Researcher: How does a binder grip a surface where positively charged side chains lie beside exposed hydrophobic ones? That is the problem at this site on AF_1218, an uncharacterized protein from Archaeoglobus fulgidus.

The target sequence: MNGEVESRLRKYLERDKNGLRRELLRVLLEGKKFTTSEIHDILSRRGYSISPRGVSAMVGLISARLGILKTELGEKNRYYLKSEYADLVRKIVEEFE

The starting minibinder, of 85 residues: NSPAEDAAIQDRLDDLADELEELADRLDGELPAATLERVLAQFRELFAGARGSPKVVQDIRRLARLQARTFPGNAEAFRELIREN

The two are predicted to dock like this:
């Protein structure tokens, strides 16, 4: 069905040196809409060392490289997984646990 | 382009994207001049290599467009790059 997205997602996670990419996707799998500031707070509390700008870049790259995110526009944009990709993302993230 | 040529370009694009992600984490919204020149040269090489593959060109354009937001201190350079390609 989405072989290109699946292939890109596997390659994206294969390059995950410190588990940060997996953890960001796990946050998005919670089914909530997040600002990058909220994602940064969550990752920081879970012990990941990354700047707010680093989180913003990761989110933008996930959107540009994988096309699996929606953006809800506002004063601060909120990001969440497209519903049609949530099961795929869960499946693939579990393979890298 | 052949499937193998497209795959090689995509791998190089992924390498560049990984580097830009790391730079965004370390820097404060602007690439130093020498780094910017190297990154733009890499994008130009990628565009040149992808000229026979419109889908791959669009992938490169999407990444380049994102960098204008990631590195606002260099936004004009990335917009000019996109305009040229």
């Amino acid at each position: 069905m989405n072989g290109e997205v699946e292939s890109r997602l596997r390659k994206y996670l294969e390059r995950d040196k410190n588990g940060l990419r997996r953890e960001l996707l796990r946050v998005l799998l919670e089914g909530k809409k997040f600002t990058t500031s909220e994602i940064h707070d969550i990752l920081s509390r879970r012990g990941y060392s990354i700047s707010p700008r680093g989180v913003s870049a990761m989110v933008g790259l996930i959107s540009a490289r994988l096309g699996i995110l929606k953006t809800e526009l506002g004063e601060k944009n909120r990001y969440y997984l497209k519903s049609e990709y949530a099961d795929l993302v869960r499946k693939i993230v579990e393979e890298f646990e | 382009n052949s499937p193998a040529e497209d795959a090689a370009i995509q791998d190089r694009l992924d390498d560049l994207a990984d580097e830009l992600e790391e730079l965004a984490d370390r820097l404060d919204g602007e690439l130093p001049a020498a780094t910017l020149e190297r990154v733009l040269a890499q994008f130009r090489e990628l565009f040149a290599g992808a000229r026979g593959s419109p889908k791959v060109v669009q992938d490169i354009r999407r990444l380049a467009r994102l960098q204008a937001r990631t590195f606002p201190g260099n936004a004009e350079a990335f917009r000019e790059l996109i305009r040229e390609n």

Modeller: All the structures and binding changes here are computed, not measured. The target presents Arg8, Arg15, Arg21, Arg53 and Arg65, along with the hydrophobic Met58 and Leu61. The binder's first helix meets it with the acidic Asp14, Asp15, Asp18, Glu21 and Asp25, and the following loop and third helix add further contacts.

Researcher: Is Val39Ile/Asp59Glu good or bad for binding?

Modeller: Good, by prediction, and it becomes the running best. In the binder's third helix, Asp59 forms a salt bridge with target Arg8. The longer Glu59 keeps it and also reaches target Arg65, although it sits near the like-charged target Glu4. Binder position 39, in the second helix, has no lasting contact either way. The added reach plausibly helps, but neither replacement is tested alone.

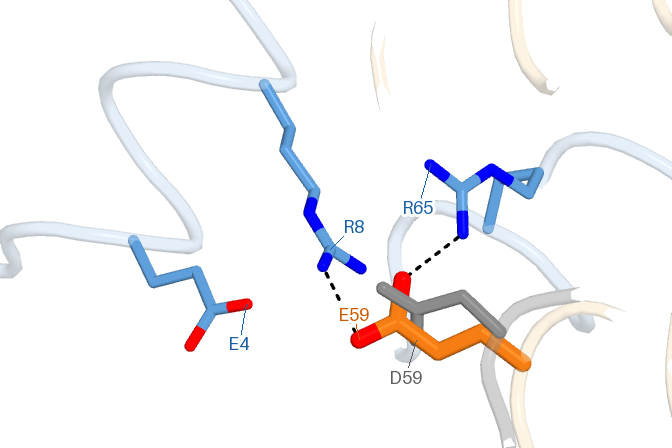
Asp59Glu, with the old side chain gray, the new one orange, and target Glu4, Arg8 and Arg65 blue. Dashes in these pictures mark polar contacts in a single prediction; a bond that most other predictions lack is treated as absent in the text.

Researcher: Characterise the binding outcome of Leu27Ser/Glu59Arg.

Modeller: Predicted binding is essentially unchanged, so the running best stays. Binder Arg59 gives up the bridges to target Arg8 and Arg65 and pairs with target Glu4, while lying close to Arg8's positive charge. Binder loop position 27 only grazes target Arg53 as leucine or serine. Binder Asp18 picks up a bridge to target Arg65, so gains may offset losses.

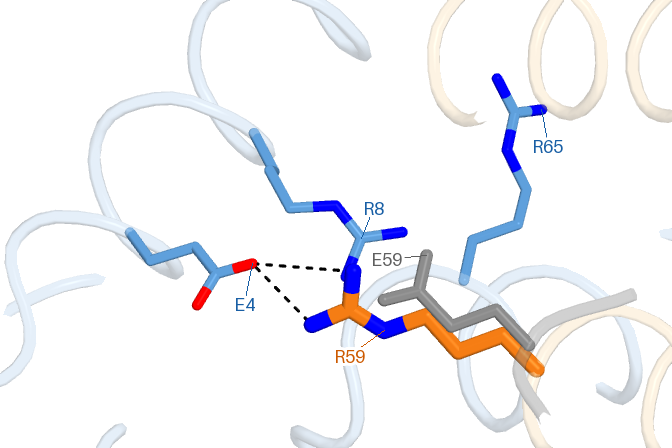
Glu59Arg with target Glu4, Arg8 and Arg65.

Researcher: With Leu16Val/Arg62Asp, would the binder hold the target more firmly?

Modeller: Yes, slightly more firmly in the model, and both replacements carry forward. Binder Arg62, in the third helix, just brushes target Ala64, whereas Asp62 makes no consistent contact. Nor does either residue at binder position 16. The contacts don't explain the gain, though a more negative binder might suit this positive surface.

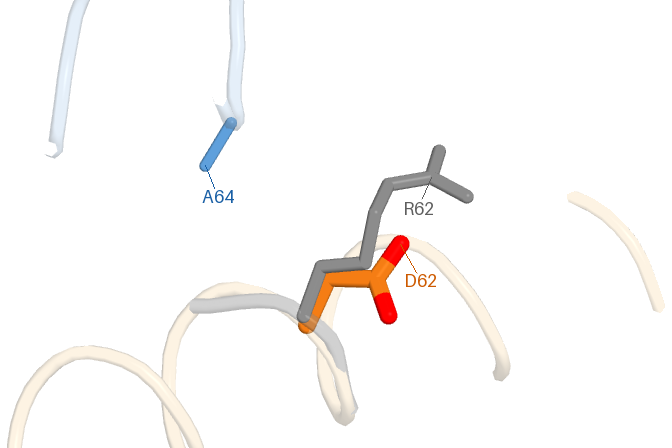
Arg62Asp with target Ala64.

Researcher: Would you expect Ala7Glu/Glu59Arg to help the binder engage?

Modeller: No, it is predicted to hinder engagement, and it is dropped. In the binder's first helix, Glu7 bridges to target Lys11, where alanine has no regular partner. Binder Arg59, however, trades glutamate's salt bridges for a hydrogen bond to target Arg65's backbone and rests against the like-charged target Arg8. That cost may outweigh the new bridge.

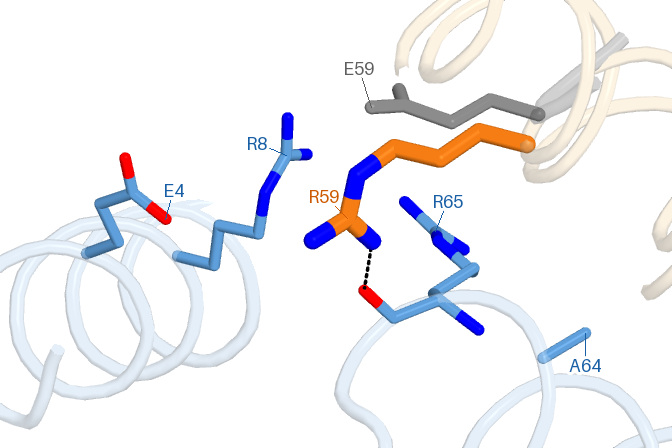
Glu59Arg with target Glu4, Arg8, Ala64 and Arg65.

Researcher: What would you expect Glu59Arg alone to do to binding strength, if anything?

Modeller: Probably weaken it, according to the prediction, so binder Glu59 stays. Arginine pairs with target Glu4 but loses the bridges to target Arg8 and Arg65 and puts positive charge beside Arg8. This isolates a preference for glutamate in the present design. The earlier tie also involves binder Ser27, Leu16 and Arg62, so the penalty seems to depend on context.

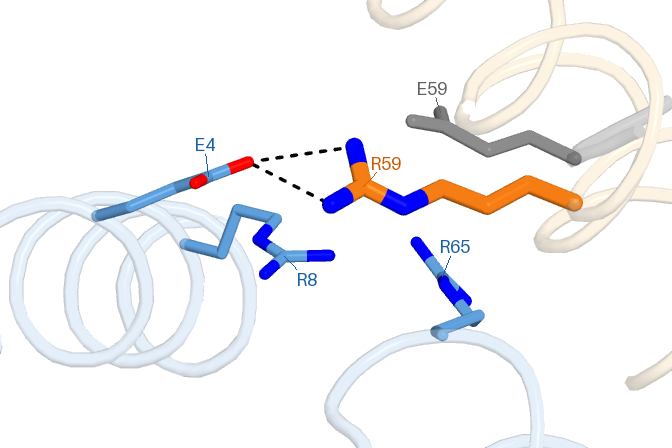
Glu59Arg with target Glu4, Arg8 and Arg65.

Researcher: Tell me whether Gln10Tyr/Gly29Asp binds better or worse than the running best.

Modeller: Far worse, as modelled, and it is discarded. Binder Gln10, in the first helix, skims target Arg8 and Arg65, while Tyr10 lies against Arg8. Binder loop position 29 has only marginal contact with target Arg53 before and after. Elsewhere, binder Leu13, Ala17 and Asp25 lose their packing against target Arg65, Leu61 and Ile50, respectively. The bulky ring may shift the helix, or the loop may need glycine's flexibility; this pair cannot separate the two.

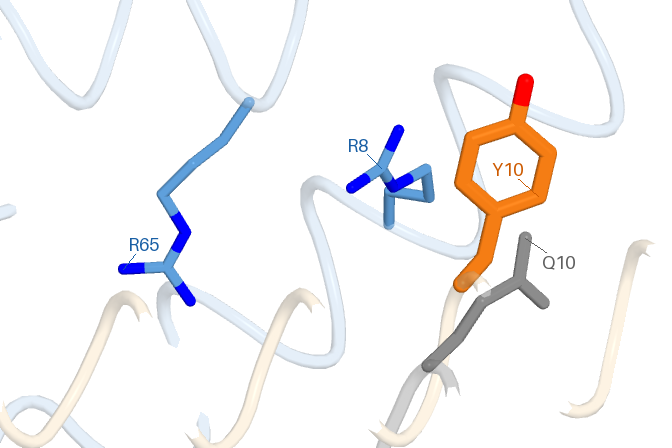
Gln10Tyr with target Arg8 and Arg65.

Researcher: Good or bad for binding: Asp18Ile/Leu66Lys?

Modeller: Very bad, by prediction, so neither is kept. Binder Asp18 bridges target Arg15 and Arg21. Isoleucine cannot do that, and it settles against target Met58 and Leu61 with the binder sitting differently. In the binder's third helix, Leu66 rests on target Gly60, but Lys66 finds no stable partner. Losing the charge pairing, putting a charge in place of a hydrophobic contact, or both could be responsible.

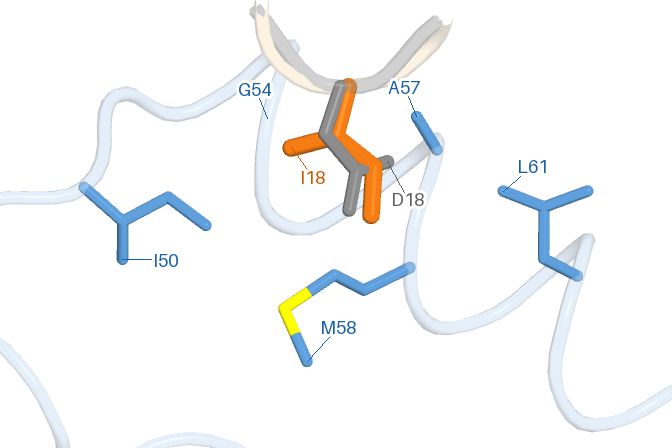
Asp18Ile, with the old binder overlaid on the new pose, and target Ile50, Gly54, Ala57, Met58 and Leu61.

Researcher: How would you characterise the outcome of Asp25Trp/Leu27Tyr?

Modeller: Greatly impaired binding is predicted, and the running best stands. Binder Asp25, late in the first helix, touches target Ile50 and hydrogen-bonds with target Ser51, including its backbone. Trp25 loses those bonds and spreads over target Leu20, Ile50, Gly54 and Met58. Binder Tyr27 loses leucine's faint contact with target Arg53. More hydrophobic contact apparently does not make up for what this pair disrupts.

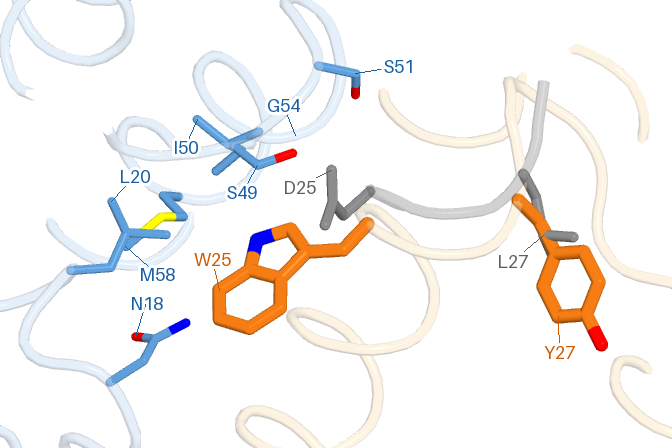
Asp25Trp/Leu27Tyr with target residues including Leu20, Ile50, Ser51, Gly54 and Met58.

Researcher: Would the binder hold on more firmly with Asp28Thr?

Modeller: Yes, slightly, in the prediction, and this candidate becomes the running best. In the binder's loop, Asp28 has a salt bridge to target Arg53, which Thr28 hardly contacts. Binder Ala24 now nestles against Arg53 and forms backbone hydrogen bonds with it and target Ser51, although binder Asp25 loses a bond to Ser51. I infer that releasing the bridge lets the target arginine fit better against the end of the helix.

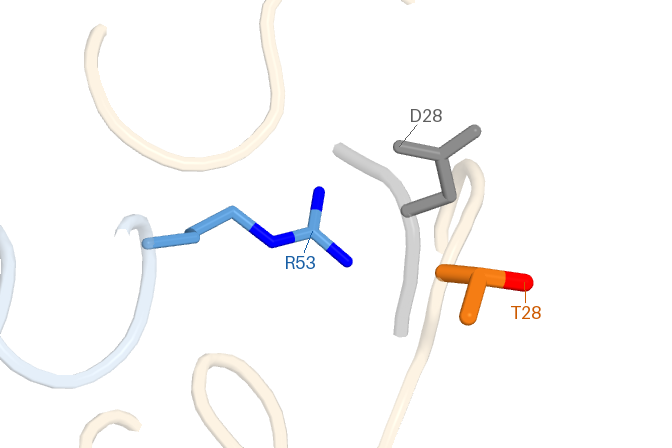
Asp28Thr with target Arg53.

Researcher: Should Gln10Asn help the binder engage the target?

Modeller: No, modelled engagement seems unaffected, so binder Gln10 remains. Glutamine lightly touches target Glu4, Arg8 and Arg65, whereas the shorter asparagine hydrogen-bonds to both arginines. Meanwhile, binder Leu66 loses contact with target Leu61. Hydrogen bonds at a protein surface compete with water, which may be why the new ones bring no net benefit.

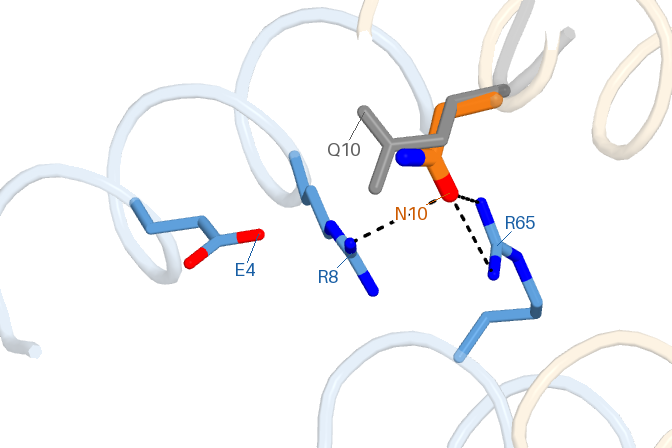
Gln10Asn with target Glu4, Arg8 and Arg65.

Researcher: What, if anything, would Asp18Trp/Leu23Trp do to the strength of binding?

Modeller: It is expected to weaken it, and it is set aside. Binder Trp18 contacts target Tyr12, Arg15, Leu61, Arg65 and Leu66, with a backbone hydrogen bond to target Arg21, but aspartate's salt bridges disappear. So does the bridge from binder Asp15 to target Arg15. Farther along the binder's helix, Trp23 loses leucine's slight contact with target Arg53. Both candidates that remove binder Asp18 fare worse, suggesting that its charge matters, though each carries another replacement.

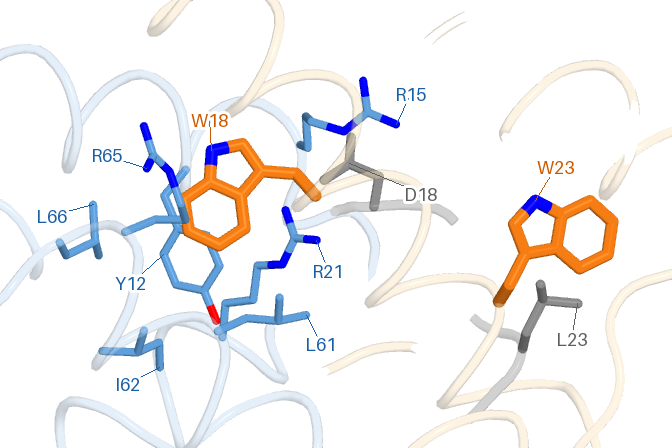
Asp18Trp/Leu23Trp with target residues including Tyr12, Arg15, Arg21, Leu61 and Arg65.

Researcher: Does Leu27Trp leave binding better or worse than the running best?

Modeller: Worse, as computed, so binder Leu27 stays. Either residue hydrogen-bonds to target Arg53 through the backbone, so the ring adds no contact. Binder Ala24 loses its packing against Arg53 and its bond to target Ser51, and binder Leu66 comes away from target Leu61. The bulk probably disturbs the fit around the loop.

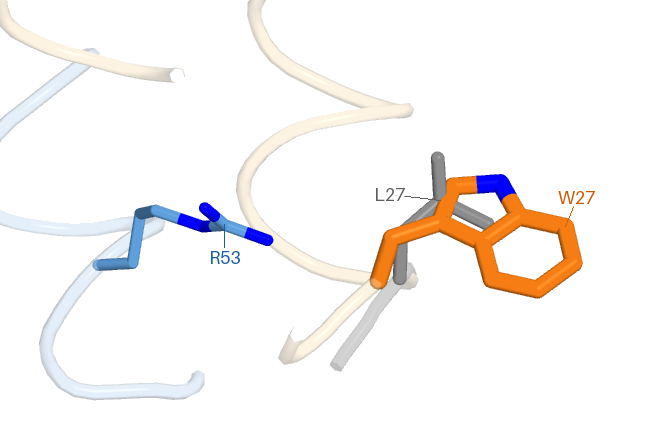
Leu27Trp with target Arg53.

Researcher: Is Gly29Gln/Phe71Tyr good or bad for binding?

Modeller: Bad, the model predicts, and neither carries forward. Both binder residues sit in loops beside target Arg53: Gly29 makes a backbone hydrogen bond to it, and Phe71 leans against it. Gln29 and Tyr71 retain only glancing contact, and binder Ala24 also stops packing there. Binder Thr28 gains a backbone bond to that arginine, seemingly too little to compensate. Either replacement could be the cause.

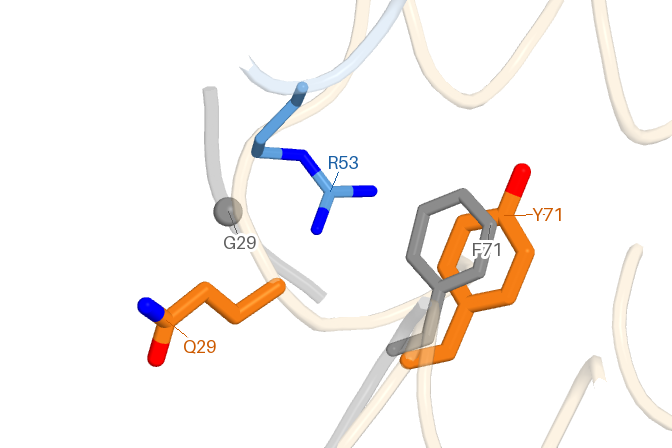
Gly29Gln/Phe71Tyr with target Arg53.

Researcher: Characterise the outcome of Val16Leu/Leu27Thr.

Modeller: Predicted binding is about the same, so the running best is retained. Restoring leucine at binder position 16 brings no lasting target contact, and binder Thr27 preserves the backbone bond to target Arg53. Binder Ala24 loses its backbone bonds to target Ser51 and Arg53, while binder Asp25 regains a bond to Ser51. The tie cautions against treating the Ala24 bonds as essential.

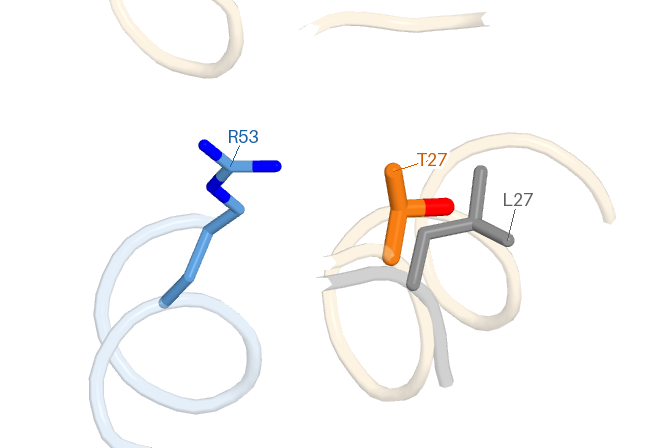
Leu27Thr with target Arg53.

Researcher: Which design comes out best overall?

Modeller: The one carrying Leu16Val/Asp28Thr/Val39Ile/Asp59Glu/Arg62Asp. It is predicted to bind far better than the start, and its interface is modelled with confidence.

Its sequence: NSPAEDAAIQDRLDDVADELEELADRLTGELPAATLERILAQFRELFAGARGSPKVVQEIRDLARLQARTFPGNAEAFRELIREN

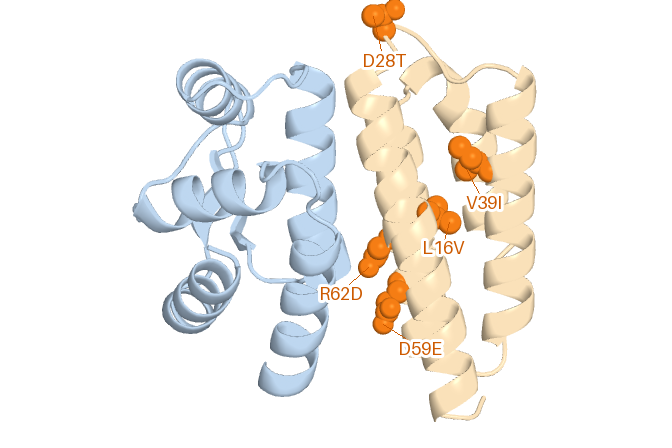
The whole final complex, with the target pale blue, the binder pale orange, and side chains that differ from the start as orange spheres.

Researcher: What does this target want from a binder?

Modeller: The predictions favor an acidic first helix. Binder Asp11, Asp14, Asp15 and Glu21 pair with target Lys11, Arg65, Arg15 and Arg21, respectively, and binder Asp18 spans target Arg15 and Arg21. At binder position 59, they favor a glutamate reaching target Arg8 and Arg65. Among these charges, the nonpolar binder residues Ala17, Leu20 and Leu66 cover target Leu61.

Where the first helix ends, they favor a close fit, with binder Asp25 hydrogen-bonded to target Ser51. Target Arg53 is held by the backbone of binder Ala24, Leu27, Gly29 and Thr70 and by the ring of binder Phe71. Not every target arginine needs an acid, since threonine slightly outdoes aspartate at binder position 28.

The predictions argue against arginine at binder position 59 in this background and tryptophan at 27. Less certainly, because the evidence comes from paired replacements, they discourage hydrophobic residues at binder positions 18 and 25, tyrosine at 10 or 71, lysine at 66, and giving up Gly29.